The target is the H/ACA RNA-protein complex protein Gar1 from a Candidatus Bathyarchaeota archaeon.

Target sequence: MNRKGVVENLIGSRIAVVKLEGLVGIGSLVLNRARKPVGNVADIIGPVKEPYAVVVLKKDGRDVKKGDMLFFKPRKG

Starting nanobody, numbered sequentially along the chain: QVQLVESGGGLVRPGGSLRLSCAASGSNLRINILGWYRQAPGKQRELVARIISSRIADYADSVKGRFTISRDNAKNAVYLQMNSLKPEDTAVYYCNAESVLDSSIDYWGQGTQVTVSS

Modelled complex:
């Protein structure tokens, strides 16, 4: 079961800030609604009650927009 | 309301170093990107460096390898270590805080002069 979050903001052309439903691991693969890989989690920021993922987007994942739902693959272990 | 106070500017010879500091004061800095911009006379203000998180920073190409941005979350402060300074780095340097959640919300300091000259 993948955790999910909503894109709250985009920073430049390469970074999505995603409001999380629950914590995810740094390095986690990020998928769009069509299950296409769009990037990886580079950092987790914000307070414990309102965590955000900082996602570095792949070159072919840059059609991500504010409001999109993204999905985070669990990390092994 | 956020206020930003820069310090550490001055006159330095080419090849020298300076360290700029920016202290944020005010209420409720929940999530902000802290960074440095600069503006030379007759030019547009340009991004120098910004720190998006403890693990991600952006740099202008002209300063990569020479400047380092860092952040002290306990003090709500951001620093810019500037090494190998060149006359082209001469500018007023401004601290900026931008909301990670809404890029239309940002705050600016009054600036600190950096002059690199023989």
């Amino acid at each position: 079961m993948n955790r999910k979050g909503v894109v709250e903001n985009l920073i430049g052309s390469r970074i999505a800030v995603v409001k999380l439903e629950g914590l995810v691991g740094i390095g986690s693969l990020v998928l769009n609604r069509a299950r296409k890989p769009v990037g990886n989690v580079a950092d987790i920021i914000g307070p414990v009650k309102e965590p955000y993922a900082v996602v570095v987007l792949k070159k072919d994942g840059r059609d991500v927009k504010k409001g999109d739902m993204l999905f985070f693959k669990p990390r092994k272990g | 309301q956020v206020q930003l106070v820069e310090s550490g500017g001055g006159l330095v010879r080419p090849g020298g170093s300076l360290r700029l500091s920016c202290a944020a004061s005010g209420s409720n800095l929940r999530i902000n990107i802290l960074g440095w911009y600069r503006q030379a006379p007759g030019k547009q203000r340009e991004l120098v460096a910004r720190i998006i998180s403890s693990r991600i920073a952006d740099y202008a190409d002209s300063v990569k390898g020479r400047f380092t941005i860092s952040r002290d979350n306990a003090k709500n402060a951001v620093y810019l270590q500037m090494n190998s300074l060149k006359p082209e780095d001469t500018a007023v340097y401004y601290c900026n805080a931008e909301s990670v959640l809404d890029s239309s919300i940002d705050y600016w300091g009054q600036g600190t002069q950096v002059t690199v000259s023989s």

Every structure and binding effect described here is a computational prediction, not an experimental measurement.

The first variant combines R55L in CDR2 with S103Q in CDR3. The binder's Arg55 rests against Gar1 Ile26 and forms a salt bridge with Asp43, while its Ser103 hydrogen-bonds to Gar1 Asn9. Predicted binding is reduced, and the starting design remains the reference. No reliable pose emerges. Leucine cannot pair with a carboxylate and glutamine is longer than serine, so either could be responsible.

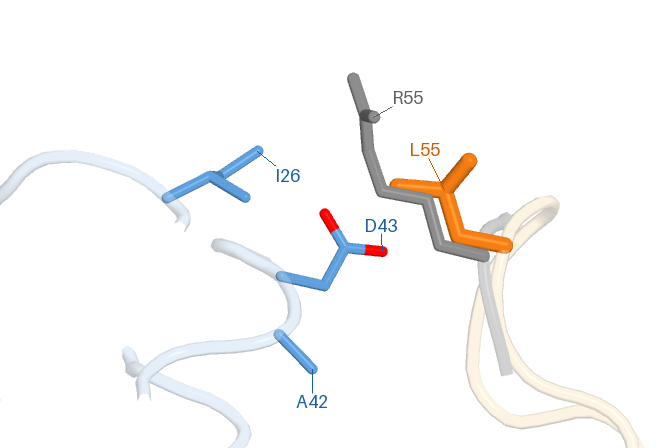
R55L overlaid on the earlier pose near Gar1 Ile26, Ala42 and Asp43, with the old side chain gray, the new one orange and target residues blue. Here and below, any dashes link polar atoms that lie close in one sampled model; the discussion ignores those that don't recur across predictions.

Next come S54E and S103P. Binder Ser54 hydrogen-bonds to Gar1 Asp43, including through the backbone, and Ser103 bonds to Asn9. The pair is predicted to be tolerated but is not adopted. Neither new residue holds a consistent contact, and binder Ile33 and Arg55 lose Gar1 Ile11 and Ile26, though binder Ile56 gains Gar1 Val56. Apparently both serines are dispensable at this stage.

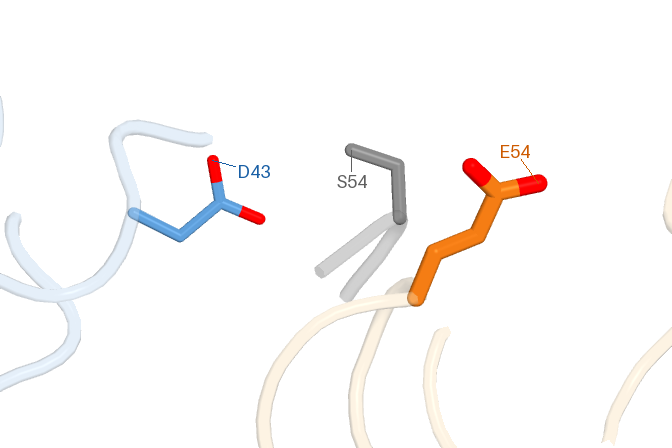
S54E with Gar1 Asp43.

L29S changes a CDR1 residue with no lasting target contact, and S53T changes a CDR2 serine that lies against Gar1 Asp43 and hydrogen-bonds to it. Predicted binding is essentially unchanged, so the reference stands. Thr53 keeps the bond and also reaches Gar1 Ile45, but binder Ser54 loses its bonds to Asp43, and binder Lys64 nears the like-charged Gar1 Lys59. Gains and losses may simply cancel.

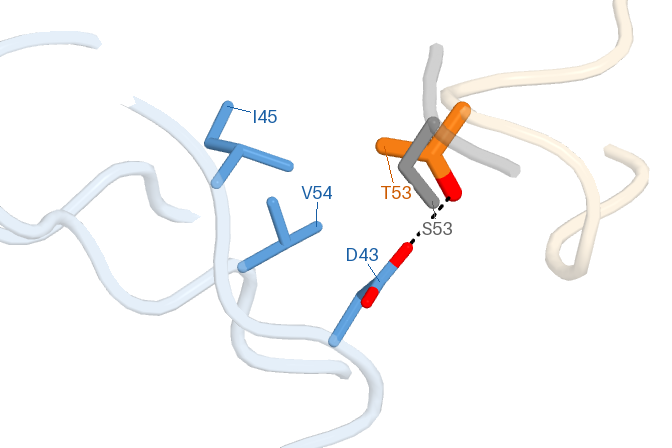
S53T among Gar1 Asp43, Ile45 and Val54.

I56V and V100I alter a hydrophobic residue in each of two loops. Binder Ile56 sits against Gar1 Ile15, Ala42 and Val54; binder Val100 meets Val17 and Ile45 and makes a backbone hydrogen bond to Asn9. This variant is a better predicted binder and becomes the reference. Binder Val56 gives up Ile15 but retains its other partners, and Ile100 keeps all of valine's. A closer fit to Gar1's nonpolar strand surface is plausible, though the two contributions cannot be separated.

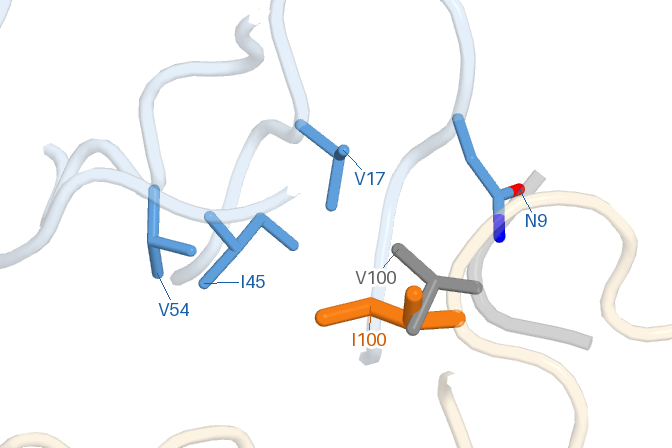
V100I among Gar1 Asn9, Val17, Ile45 and Val54.

I52P, R55V and D102E are then made together. Binder Ile52 now leans on Gar1 Ile15, Arg55 touches Ile26 and holds Asp43 by both salt bridge and backbone hydrogen bond, and Asp102 only grazes Asn9. The combination is computed to be unfavorable and is dropped. It yields no dependable pose, perhaps because proline distorts CDR2 while valine removes its ionic link.

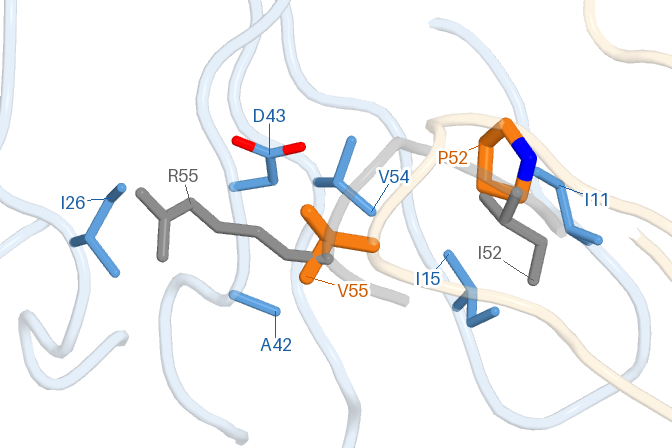
I52P and R55V near Gar1 Ile11, Ile15, Ile26 and Asp43.

R55N again replaces the binder arginine that engages Gar1 Ile26 and Asp43, this time with E98N at a CDR3 position that brushes Ile11. Predicted binding stays about level, and the reference is retained. Neither asparagine keeps a steady contact, and the pose shifts. The binder loosens its hold on Gar1 Asp43 and Ala42, while its Arg50 meets Ile11, its Val56 meets Gar1 Val56, and the backbone of its Ala57 bonds to Arg14. The salt bridge thus seems expendable when another arrangement compensates.

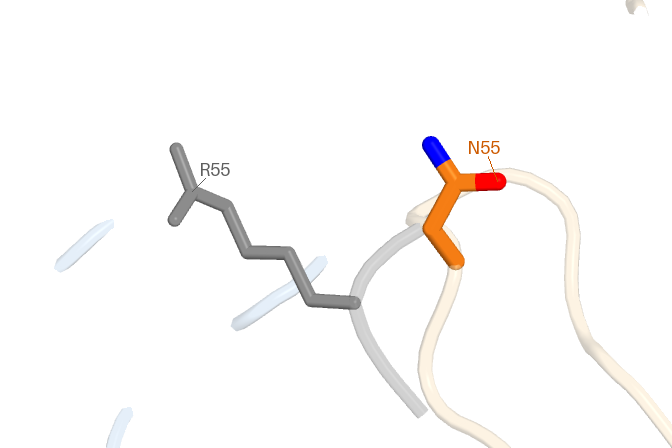
R55N, with the old binder overlaid on the new pose and no target residue near enough to draw.

I52M and R55H both fall in CDR2, where Ile52 contacts Gar1 Ile15 and Arg55 contacts Ile26 and Asp43. The result is a predicted loss, and neither is kept. The complex cannot be modelled with confidence. Methionine lacks isoleucine's branched shape, and histidine is shorter than arginine and mostly uncharged, so both may be imperfect substitutes.

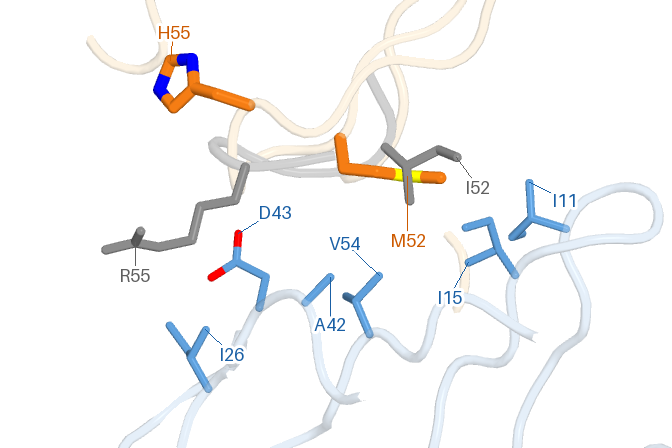
I52M and R55H overlaid on the earlier pose near Gar1 Ile11, Ile15, Ile26 and Asp43.

The next variant carries V56T and D102S. Binder Val56 nestles against Gar1 Ala42 and Val54, whereas Asp102 scarcely reaches Asn9. It is a poorer predicted binder and is set aside. Thr56 only skims Gar1 Ile15, Ala42 and Val56, and Ser102 remains marginal. Binder Arg50 gains Ile11, but Arg55 loses its polar links to Asp43 and Ser103 its bond to Asn9. Threonine is about valine's size, which suggests that its hydroxyl is unwelcome on this nonpolar patch.

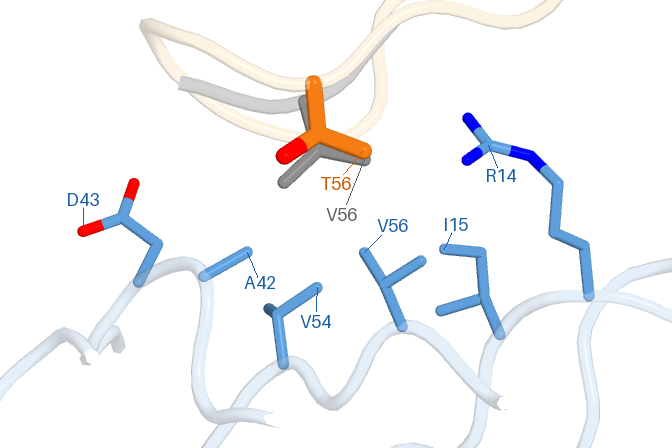
V56T among Gar1 Ile15, Ala42, Asp43, Val54 and Val56.

In CDR3, L101R replaces the leucine lying on Gar1 Tyr52, and S103L replaces the serine bonded to Asn9. Predicted binding is sharply reduced, and the reference is unchanged. No credible pose is found. Since losing the serine was tolerated with proline, the likelier problems are a charge against the tyrosine ring or leucine's bulk beside Asn9.

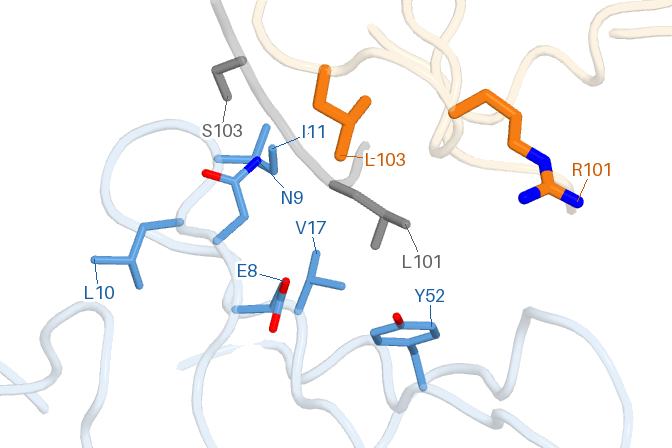
S103L and L101R overlaid on the earlier pose near Gar1 Glu8, Asn9, Val17 and Tyr52.

I52L, V56I and S99I follow. Binder Ile52 touches Gar1 Ile15, binder Val56 touches Ala42 and Val54, and Ser99 in CDR3 lies at the fringe of Asn9. The set is predicted to be severely damaging and is discarded, with no trustworthy pose to inspect. All three new side chains are aliphatic, so shape probably matters as much as hydrophobicity. Isoleucine at 56 did allow a pose in the starting design and is unlikely to be the whole explanation.

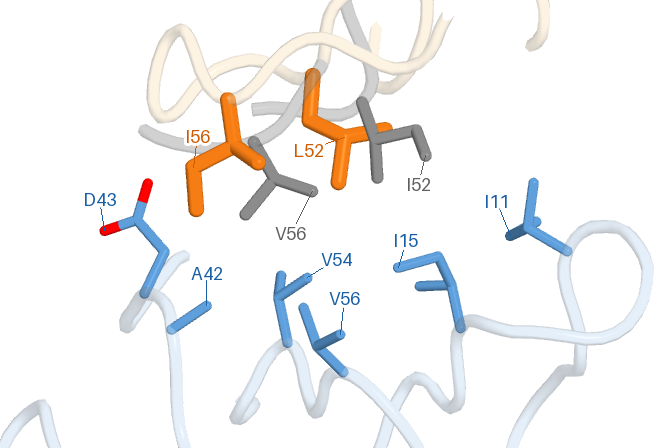
V56I and I52L overlaid on the earlier pose near Gar1 Ile11, Ile15, Ala42 and Val54.

I52D and L101E introduce carboxylates where the binder meets Gar1 Ile15 and Tyr52, respectively. They bring a large predicted loss and go no further. The binder finds no convincing placement. Burying charges against nonpolar side chains is costly, and nearby Gar1 Asp43 and Glu8 could add repulsion.

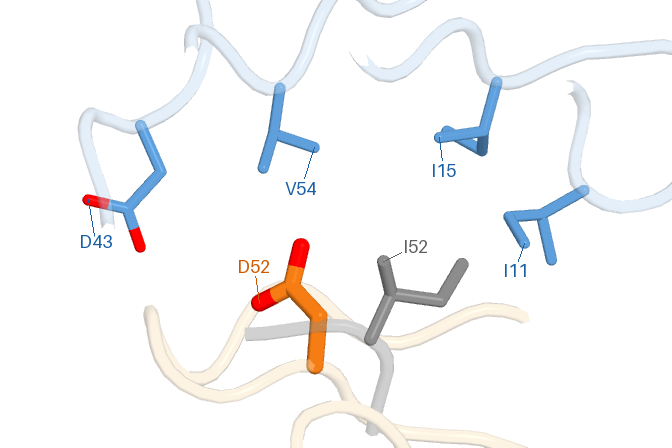
I52D overlaid on the earlier pose near Gar1 Ile11, Ile15, Asp43 and Val54.

S54A, L101F and D102N change the binder serine bonded to Gar1 Asp43, the leucine on Tyr52 and the aspartate just reaching Asn9. Predicted binding is improved, and all three enter the reference. Ala54 bonds to Asp43 through its backbone, needing no hydroxyl. Phe101 spans Gar1 Val17 as well as Tyr52, and Asn102 stays peripheral. The broader aromatic contact is an attractive explanation, but removing a negative charge may also help.

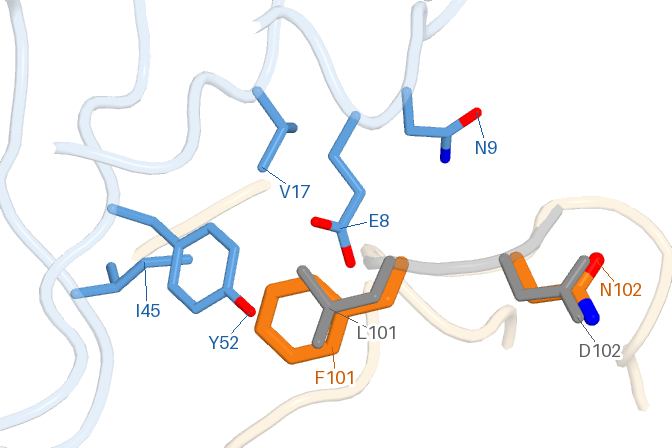
L101F and D102N near Gar1 Glu8, Asn9, Val17, Ile45 and Tyr52.

D58W, S99R and S103M each enlarge a binder side chain. Asp58 in CDR2 forms a salt bridge with Gar1 Arg14, Ser99 grazes Asn9, and Ser103 hydrogen-bonds to it. The variant is computed to be strongly unfavorable and is not kept. Trp58 settles on Gar1 Ile11 and Ile15, while binder Ile52 leaves both for Val54, and Ala54 loses its bond to Asp43. Arg99 has no stable partner and Met103 hardly meets Asn9. The tryptophan seems to take over a neighbor's contacts at the price of a salt bridge.

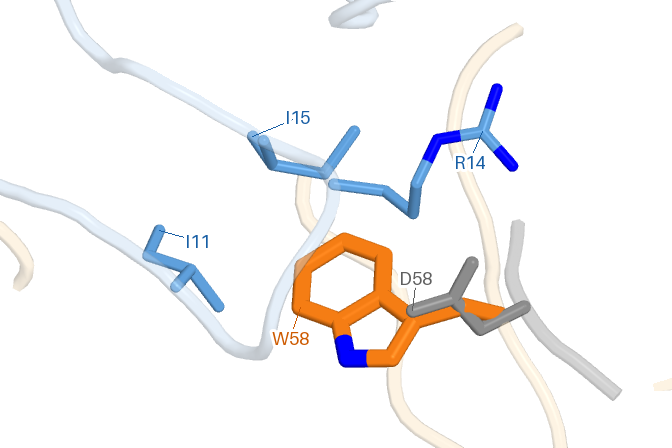
D58W with Gar1 Ile11, Arg14 and Ile15.

I33A trims the CDR1 residue resting on Gar1 Ile11, and V56I enlarges the binder valine on Ala42 and Val54. This is a much poorer predicted binder, so the reference holds. Ala33 has only a faint contact with Ile11, which binder Arg50 now meets. Ile56 adds a contact with Gar1 Asp43, but binder Ala54 loses its bond there, and Ile100 and Phe101 both leave Gar1 Val17. The extra bulk at 56 may unseat the loops, although the alanine could contribute.

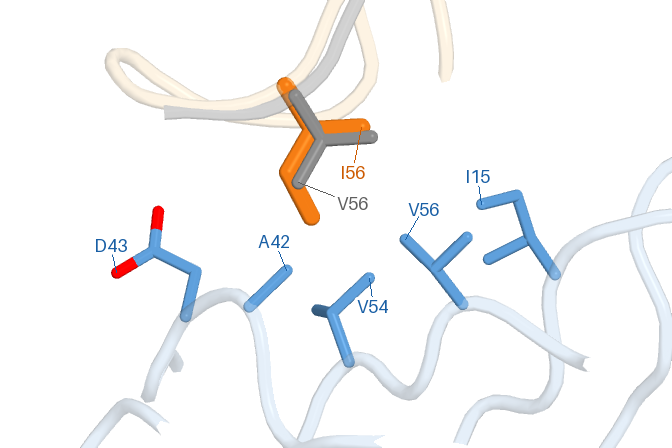
V56I among Gar1 Ile15, Ala42, Asp43, Val54 and Val56.

S53G and V56S replace the binder serine that touches and bonds to Gar1 Asp43 and the valine that covers Ala42 and Val54. Predicted binding is greatly reduced, and both are rejected. No pose is well supported. Glycine removes a hydroxyl and loosens the loop, while serine offers little to a nonpolar patch, so CDR2 probably loses two supports at once.

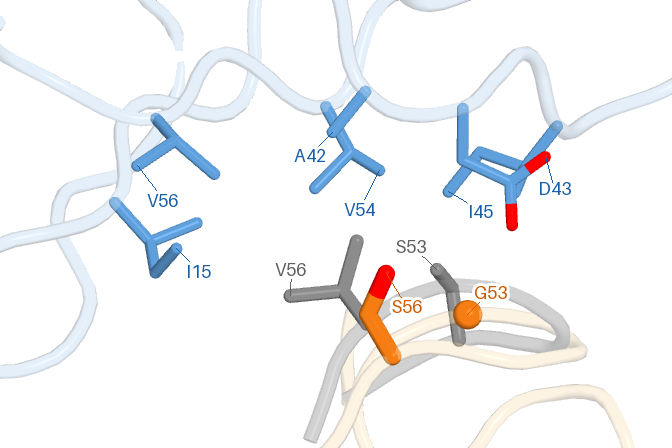
V56S and S53G overlaid on the earlier pose near Gar1 Ala42, Asp43, Ile45 and Val54.

I33N and S99N put asparagine in place of the binder isoleucine on Gar1 Ile11 and the serine bordering Asn9. The pair is predicted to be advantageous and is carried forward. Both asparagines touch those partners only lightly. Binder Arg50 takes up Ile11 and Phe101 extends to Gar1 Glu8, while Ile100 slips off Ile45. These contacts do not clearly explain the result, especially as Arg50 also reached Ile11 in poorer variants. They do suggest that position 33 need not be hydrophobic.

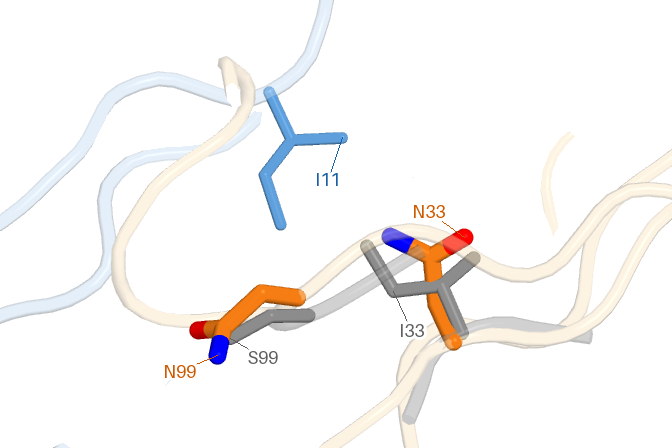
I33N and S99N, with Gar1 Ile11.

V56A, F101R and S103N come next. Binder Val56 contacts Gar1 Ala42 and Val54, Phe101 covers Glu8, Val17 and Tyr52, and Ser103 now bonds to the Leu10 backbone as well as Asn9. The trio is predicted to be very damaging and is abandoned. No reliable complex forms in the model. Both loops give up nonpolar surface, and any attraction between arginine and Gar1 Glu8 appears insufficient to compensate.

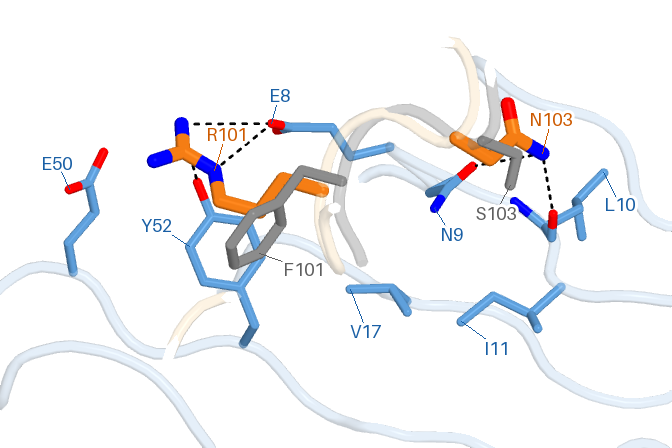
F101R and S103N near Gar1 Glu8, Asn9, Leu10, Val17, Glu50 and Tyr52.

A57T in CDR2 joins E98Q and D106N in CDR3. Binder Ala57 and Asp106 have no persistent target contact, and Glu98 just brushes Gar1 Ile11. The outcome is a predicted gain, making this variant the reference. The new residues are no more engaged than the old, so direct contacts give no explanation. Removing two negative charges might ease the approach to Gar1 Glu8 and Asp43, or the loops may be better organized.

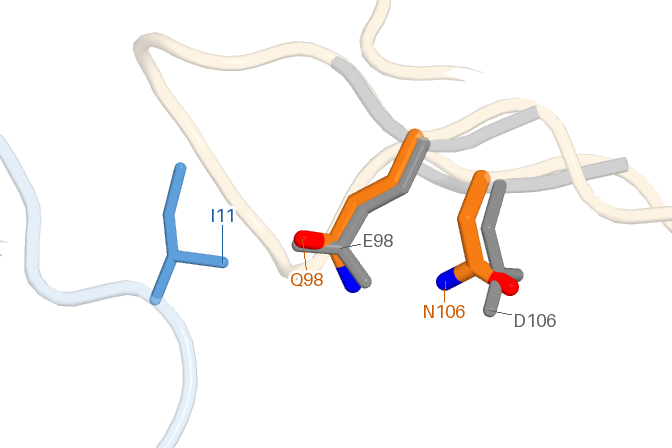
E98Q and D106N, with Gar1 Ile11.

R50P and I100F replace the CDR2 arginine lying against Gar1 Ile11 and the CDR3 isoleucine that is again touching Ile45 and bonds through its backbone to Asn9. The variant is computed to be markedly unfavorable, and the reference stays. It has no well-defined pose. Proline could disrupt the strand leading into CDR2, and phenylalanine may be too large for a site that accepts valine and isoleucine.

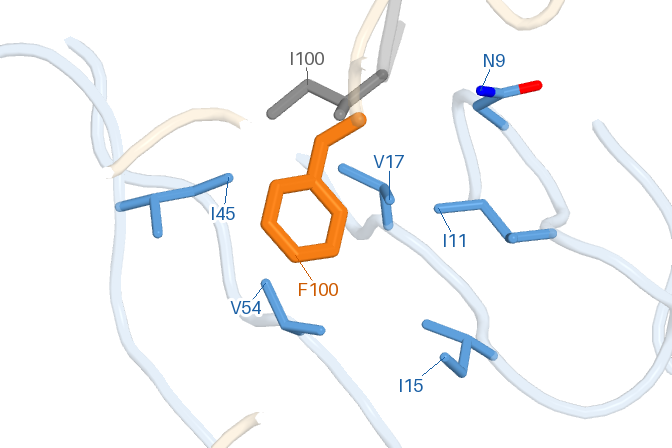
I100F near Gar1 Asn9, Ile11, Ile15, Val17, Ile45 and Val54.

The best design overall carries I33N, S54A, I56V, A57T, E98Q, S99N, V100I, L101F, D102N and D106N. It is a far better predicted binder than the starting nanobody, although confidence in its modelled interface is moderate.

Final sequence: QVQLVESGGGLVRPGGSLRLSCAASGSNLRINNLGWYRQAPGKQRELVARIISARVTDYADSVKGRFTISRDNAKNAVYLQMNSLKPEDTAVYYCNAQNIFNSSINYWGQGTQVTVSS

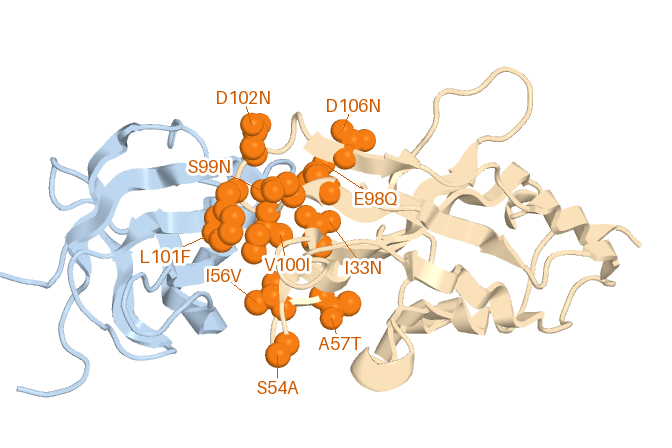
The final complex, with Gar1 pale blue, the binder pale orange and side chains differing from the start shown as orange spheres.

The predictions favor a binder that fits Gar1's nonpolar strand surface closely with CDR2 and CDR3, though the replacements came in groups and each preference is an inference. In the binder, they favor valine at 56 against Gar1 Ala42 and Val54, isoleucine at 100 against Ile45, and phenylalanine at 101 across Glu8, Val17 and Tyr52. Binder Arg50 and Ile52 cover Gar1 Ile11, and no variant replacing either fares well.

Around this core, the favored design engages Gar1 Asp43 with the hydroxyl of Ser53, the backbone at 54 and 55, and the positive charge of Arg55. Binder Asp58 pairs with Gar1 Arg14, the backbone at 100 bonds to Asn9, and the small Ser103 bonds to Asn9 and Leu10. Neutral amides suit the peripheral binder positions 33, 98, 99, 102 and 106. The predictions argue against charge at 52 or 101, proline at 50 or 52, anything polar, smaller or larger than valine at 56, and bulky replacements at 58, 99, 100 or 103.